Mutational analysis of a nanobody against a DUF493 domain-containing protein

The target was a DUF493 domain-containing protein from Bacteroidota.

Target sequence: MAPSKIPSSDNQEWWDDFKNLLEDQYDFPSLYLFKFIAPKEQMADLKEVFIGNDINVKASSKGKYQSVTSRILVDSSQEIIDIYQRAGSIEGVISL

Starting nanobody (VHH), numbered sequentially along the chain: EVQLVESGGGLVQAGGSLRLSCVASGIISDDDILAWYRQPPGNERDWVATIVGDLIFYADSVKGRFTVSRDNAKNTLYLQMNSLEPEDTATYYCWDYRRKIWGQGTLVTVSS

A model of the two together, with the target as the first chain:
């Protein structure tokens, strides 16, 4: 399960626990579904996290937020963590 | 300071329905990111659904059974819960991502 608030990459204990959870729940390679919401101003940065992967982008009408959905065949738990940490470094990004 | 107040919880038979309300003491708009969470007895809070503008996202466990809506004129967020199961038993909370405030919660108990 994705975190609702993405912890700082410096929170090593939290990320180690998350990695163990992922390794308990998945046999890699595996499909993993990423969903994020971001202010539209941050969408270029968020899309860059997913370069090379198909994404689905939806924008709120009149609102200032957009969502990115991507189903990625990941080779390891670390690949999932890397994506969350890169997305979490972007101001205002919320994981779902 | 804005407060969130949930209501509408109660005891219901499996297969039944409930509508929860979350009333904000301040103005809410399409730019607010609002969510429903739930905390089953003895467990951590789990995400249920999020709404921002006309975008609505659901946890897989509730998709197709729960519907979120918002009435900005009433500063109210709703959660319509249908086809309730005993596993839906929890205290339901609304959450405002921007203001980082929780409501007090409303208890939903689903009996088999």
């Amino acid at each position: 399960m994705a975190p609702s608030k993405i912890p700082s990459s410096d929170n090593q204990e939290w990320w180690d626990d998350f990695k163990n959870l992922l390794e308990d729940q998945y046999d890699f390679p595996s499909l993993y579904l990423f969903k994020f919401i971001a202010p539209k101003e941050q969408m270029a940065d968020l899309k860059e996290v997913f370069i090379g992967n198909d994404i689905n982008v939806k924008a709120s009408s009149k609102g200032k937020y957009q969502s990115v959905t991507s189903r990625i065949l990941v080779d390891s738990s670390q690949e999932i963590i890397d994506i969350y940490q890169r997305a979490g470094s972007i101001e205002g990004v919320i994981s779902l | 300071e804005v407060q969130l107040v949930e209501s509408g919880g109660g005891l219901v038979q499996a297969g039944g329905s409930l509508r929860l309300s979350c009333v904000a003491s301040g103005i809410i708009s399409d730019d607010d990111i609002l969510a429903w969470y739930r905390q089953p007895p003895g467990n951590e809070r789990d995400w249920v659904a999020t709404i921002v503008g006309d975008l609505i996202f659901y946890a897989d466990s509730v998709k197709g059974r729960f519907t979120v809506s918002r009435d900005n004129a009433k500063n109210t967020l709703y959660l319509q819960m249908n086809s309730l199961e005993p596993e839906d038993t929890a205290t339901y909370y609304c959450w405002d991502y921007r203001r980082k405030i929780w409501g007090q919660g409303t208890l939903v108990t689903v009996s088999s």

All structures and outcomes described here were computed, and no affinity was measured.

The first mutant carried G53S in CDR2, where the glycine only grazed target Ser60. Predicted affinity was essentially unchanged, and the starting sequence remained the working design. The serine brushed target Ser60 and Ser61, apparently too lightly to matter.

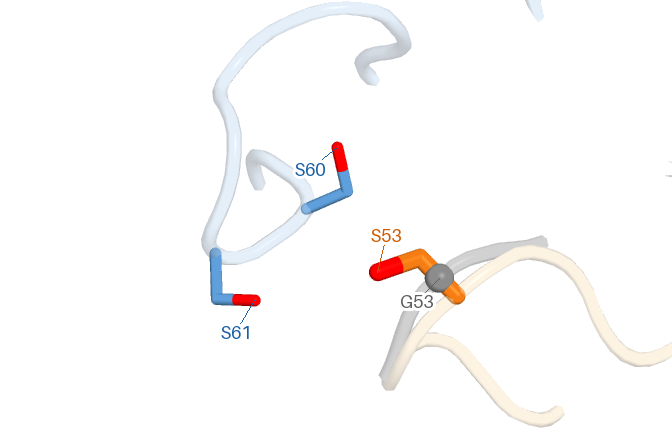
G53S beside target Ser60 and Ser61, with the old side chain gray, the new one orange and target residues blue. Here and below, any dashes link polar atoms that lie close in one sampled model; a bond that most other predictions lack is treated as absent in the text.

D31H+D54Y+L55D altered CDR1 and CDR2. Asp31 had lightly touched target Lys64 and Tyr65, Asp54 had hydrogen-bonded to target Ser61, and Leu55 had rested against target Lys58, Ala59 and Ser60. The mutant came out behind in the prediction. It could not be placed reliably on the target, and no single mutation could be blamed.

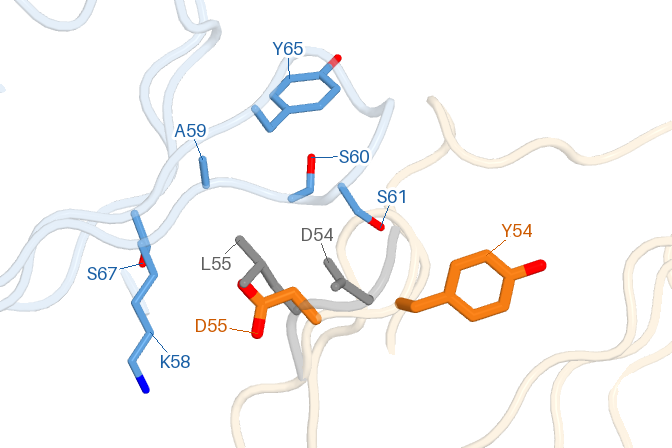
L55D and D54Y, overlaid on the earlier pose, near target Lys58 to Ser61.

In D32T+G53Q+I56L, neither Asp32 in CDR1 nor Ile56 in CDR2 had made steady contact, while Gly53 had skimmed target Ser60. Predicted affinity rose, and this became the working design. Gln53 hydrogen-bonded to target Ser60 and packed against it, Lys62 and Tyr65, whereas Thr32 and Leu56 found no steady partner. Binder Asp31 gained a backbone hydrogen bond with target Tyr65, binder Trp95 and Trp102 met target Ser4, and binder Lys100 no longer crowded the like-charged target Lys5. Glutamine's long polar side chain plausibly helped, although its effect was not isolated.

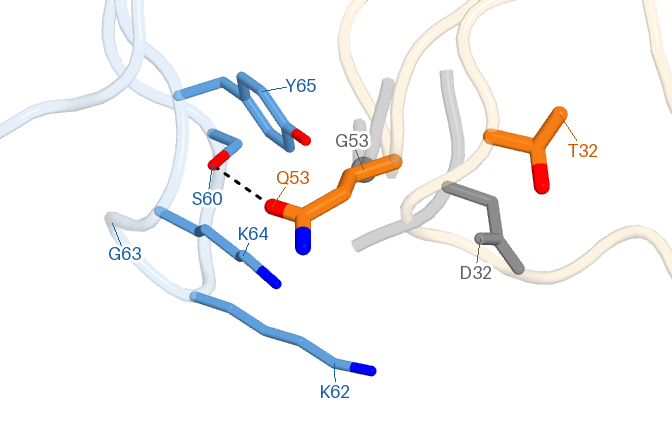
G53Q and D32T with target Ser60 and Lys62 to Tyr65.

R98Y replaced a CDR3 arginine that just reached target Tyr65. The mutant was predicted to bind far more weakly. Tyr98 made no steady contact, and binder Trp95 and Trp102 left target Ser4, suggesting an indirect effect through loop shape.

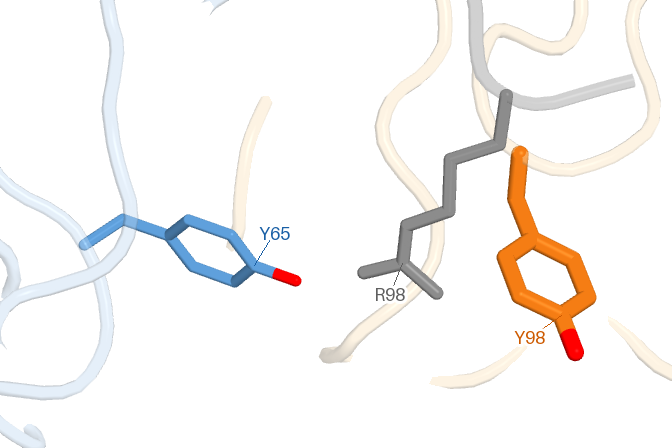
R98Y near target Tyr65.

K100Q neutralized a CDR3 lysine in marginal contact with target Lys5. Predicted affinity stayed about level, and the mutation was not kept. Gln100 packed against Lys5 and hydrogen-bonded to it, without evident benefit.

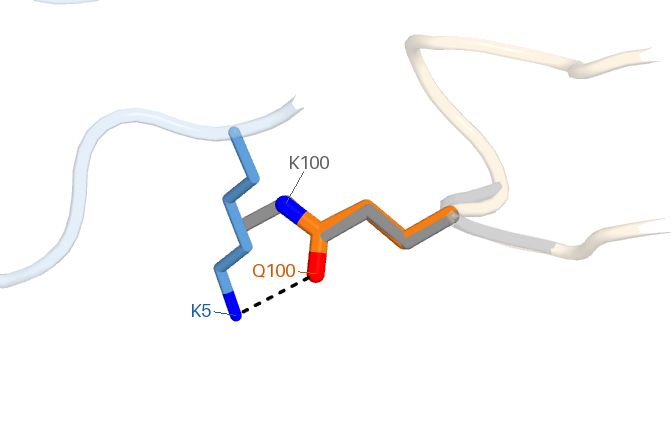
K100Q near target Lys5.

D54Y changed the aspartate that lay against target Ser60 and Ser61 and hydrogen-bonded to the latter's backbone and side chain. Predicted affinity fell sharply, and no reliable binding mode emerged. A bulky tyrosine probably could not reproduce the close hydrogen bonds of a compact carboxylate.

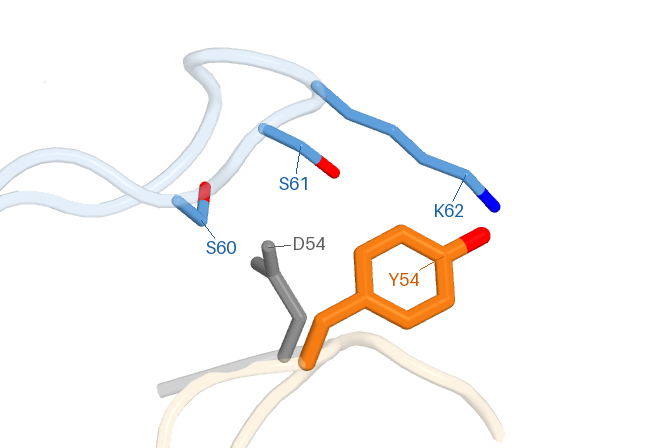
D54Y, overlaid on the earlier pose, with target Ser60, Ser61 and Lys62.

L55Y put an aromatic ring in place of the leucine contacting target Ala59 and Ser60. It was predicted to impair binding severely. The nanobody's placement became uncertain, perhaps because the ring did not fit against this stretch.

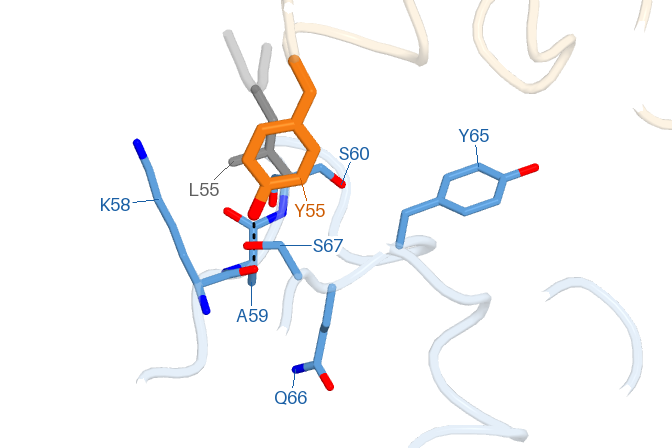
L55Y with target Lys58 to Ser60 and Tyr65 to Ser67.

F57W enlarged a CDR2 phenylalanine that sat against target Ile37, Ser67 and Leu96. This mutant came out far behind in the prediction. No dependable complex was obtained, and the indole may have been too large for the site.

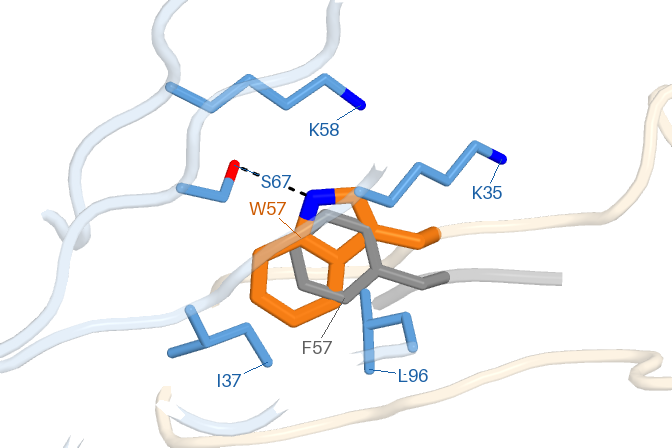
F57W among target Lys35, Ile37, Lys58, Ser67 and Leu96.

D31Q removed the charge from a residue that made a salt bridge with target Lys64 and a backbone hydrogen bond with target Tyr65. It was predicted to diminish binding greatly. Gln31 only packed against Lys64, and binder Trp102 lost target Ser4, although binder Lys100 met target Lys5. The missing charge pair was the likely cause.

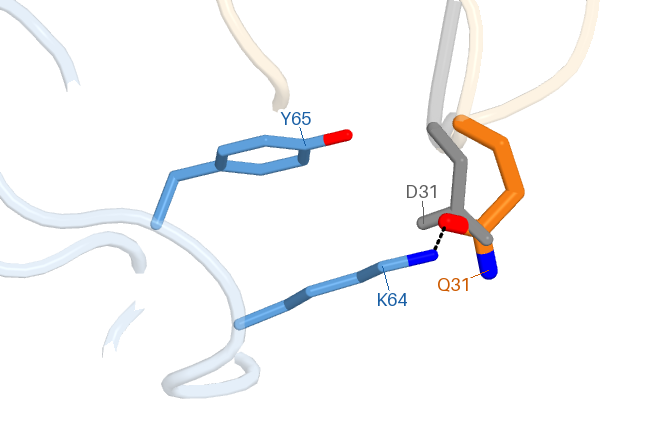
D31Q beside target Lys64 and Tyr65.

I33N+T50S+Y97G changed one residue in each CDR. Ile33 had contacted target Tyr65 and Ile94, Thr50 target Leu96, and Tyr97 both Ile94 and Leu96. Predicted affinity fell steeply, leaving no well-defined pose. Together, the smaller or more polar residues probably covered the target's hydrophobic C-terminus poorly.

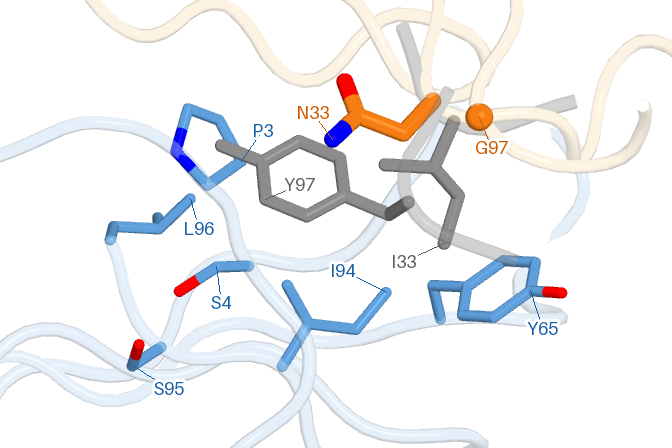
I33N and Y97G with target Ser4, Tyr65, Ile94 and Leu96.

D31N exchanged the salt-bridge partner of target Lys64 for a neutral residue of similar size. The mutant was predicted to bind much more weakly. Asn31 hydrogen-bonded to Lys64, and binder Trp95 lost target Ser4. Because asparagine nearly preserves aspartate's shape, the result pointed to charge as the important property.

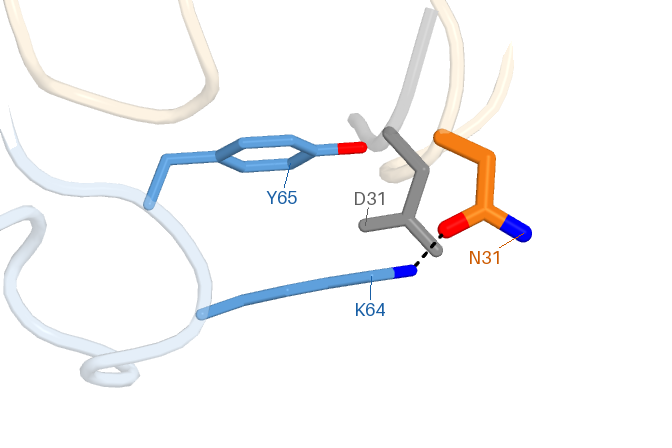
D31N beside target Lys64 and Tyr65.

F57E placed an acid where phenylalanine touched target Ile37, Ser67 and Leu96. It was predicted to boost binding greatly and entered the working design. Glu57 formed salt bridges with target Lys35 and Lys58, hydrogen-bonded to Ser67 and still contacted Leu96. Binder Trp47 now packed against target Lys35, and binder Thr50 and Leu55 against target Ile37. Pairing with both lysines evidently outweighed the loss of a salt bridge between binder Asp30 and target Lys62, and of the backbone bond between binder Asp31 and target Tyr65.

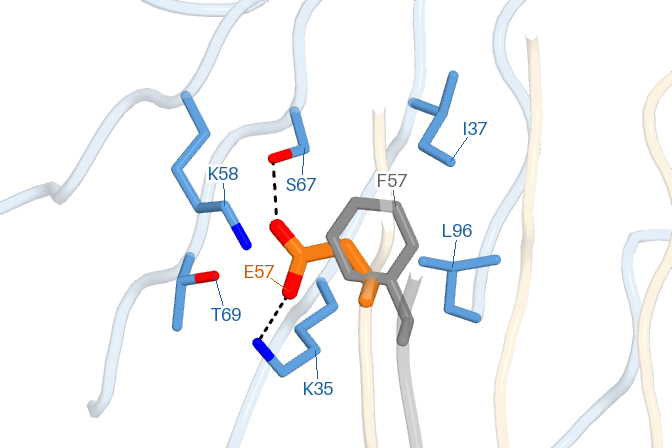
F57E among target Lys35, Ile37, Lys58, Ser67 and Leu96.

L55Q altered a leucine now nestled among target Ile37, Lys58, Ala59, Ser60, Tyr65 and Gln66. The mutant finished far behind in the prediction. Gln55 made only glancing contacts, and binder Val52 and Asp54 lost their packing against target Ile37 and Ser60, respectively, although binder Arg98 gained a hydrogen bond to target Tyr65. This enclosed site appeared to suit a nonpolar side chain better than an amide.

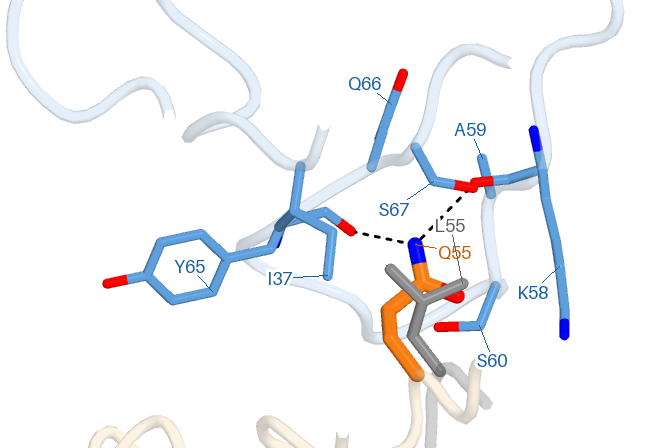
L55Q with target Ile37, Lys58 to Ser60 and Tyr65 to Ser67.

L55Y replaced the same enclosed leucine, this time alongside Glu57. Predicted affinity fell substantially, and the complex could not be modelled with confidence. Similar results in both backgrounds suggested that tyrosine was too bulky here.

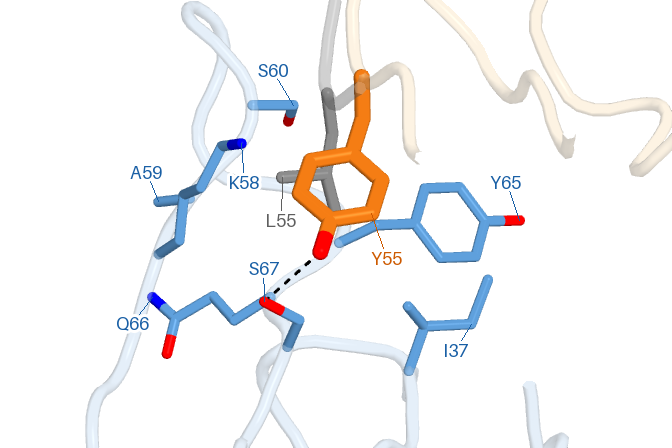
L55Y with target Ile37, Lys58 to Ser60 and Tyr65 to Ser67.

D31L+V52I+Y97Q changed the aspartate paired with target Lys64, a CDR2 valine against target Ile37 and Tyr65, and the tyrosine over target Ile94 and Leu96. The combination was predicted to impair binding heavily. Leu31 touched Lys64 without a salt bridge, Ile52 kept only Tyr65, and Gln97 lost Leu96 while hydrogen-bonding to target Ser4. Binder Ile33, Thr50 and Gln53 also lost some packing. Both the missing charge and thinner hydrophobic contact may have contributed.

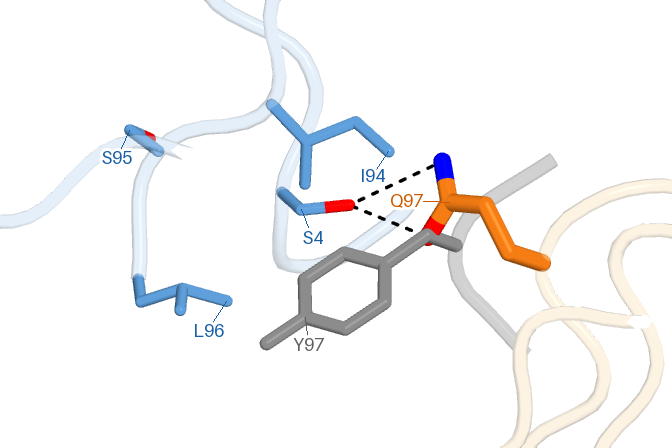
Y97Q with target Ser4, Ile94, Ser95 and Leu96.

R98K kept the positive charge of an arginine that now grazed target Gly92. The prediction hardly moved, and arginine was retained. Lys98 hydrogen-bonded to target Tyr65, and binder Lys100 contacted target Lys5. Set against R98Y, this suggested a preference for a flexible, basic residue.

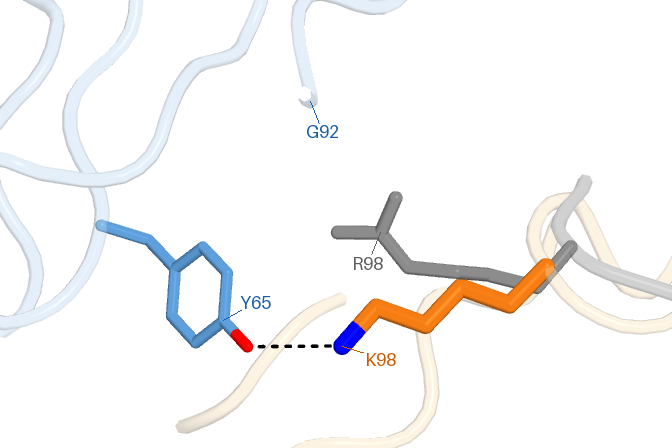
R98K near target Tyr65 and Gly92.

D54I substituted a branched hydrocarbon for the aspartate hydrogen-bonded to target Ser61. The mutant was predicted to bind far more weakly. Ile54 touched only target Ser60, while binder Gln53 traded its Ser60 hydrogen bond and Tyr65 packing for contacts with target Gly63 and Lys64. As with tyrosine, losing the Ser61 hydrogen bonds seemed the likeliest explanation.

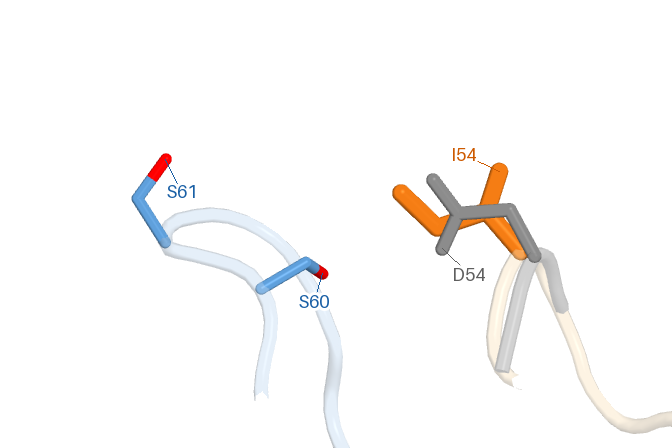
D54I beside target Ser60 and Ser61.

K100G removed a side chain that by then had no steady target contact. It was predicted to improve binding and was carried into the working design. Gly100 made no steady contact either, so the contacts did not explain the gain. Since K100Q had changed little in an earlier background, glycine's backbone freedom was perhaps more relevant than charge removal alone.

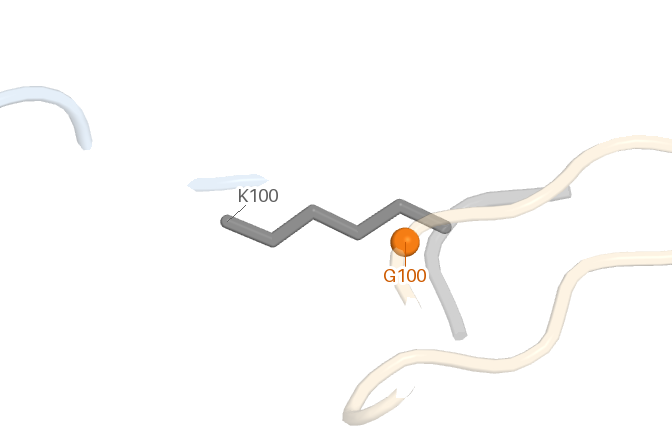
K100G, with no target residue close enough to be drawn.

I33K introduced a charge where the CDR1 isoleucine packed against target Ile94. Predicted affinity fell. Lys33 contacted target Tyr65 and Ile94, but binder Asp31 lost its packing against target Lys64. A positive charge may have been unwelcome beside both a hydrophobic patch and that lysine.

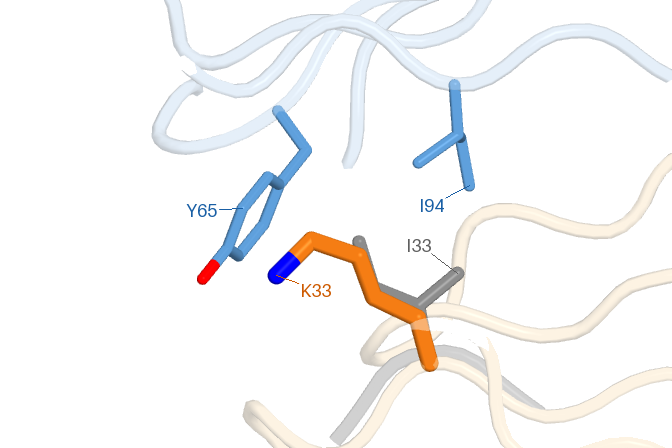
I33K beside target Tyr65 and Ile94.

The best design overall carried D32T+G53Q+I56L+F57E+K100G. It had a confidently modelled interface and was predicted to bind far more tightly than the starting nanobody.

Final sequence: EVQLVESGGGLVQAGGSLRLSCVASGIISDDTILAWYRQPPGNERDWVATIVQDLLEYADSVKGRFTVSRDNAKNTLYLQMNSLEPEDTATYYCWDYRRGIWGQGTLVTVSS

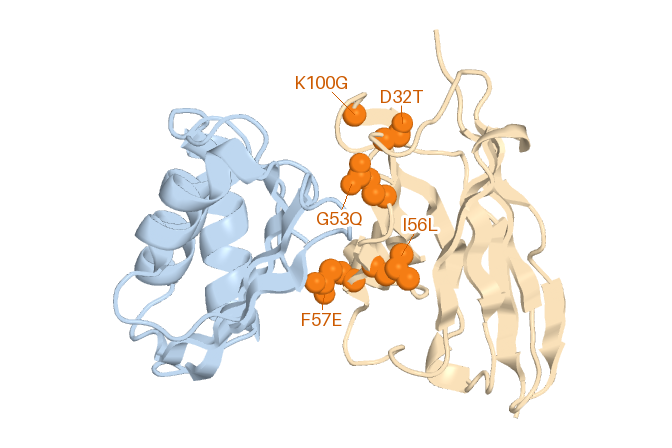
The final complex, with the target pale blue, the binder pale orange and side chains differing from the start as orange spheres.

Overall, the predictions favored binder acids facing the target's lysines and serines: Glu57 between Lys35 and Lys58, Asp31 against Lys64, and Asp54 hydrogen-bonded to Ser61. They also favored aliphatic side chains at binder Leu55, beside target Ile37 and Ala59, and at binder Ile33, against target Ile94. Support for binder Gln53 at target Ser60, and for binder Thr50, Val52 and Tyr97 over the hydrophobic surface, came only from combined mutations. At the interface's edge, the predictions preferred a basic residue at binder position 98 and glycine at 100. The binder changes to avoid were neutralizing position 31, placing tyrosine or isoleucine at 54, introducing an amide or aromatic ring at 55, and using tryptophan at 57, tyrosine at 98 or lysine at 33.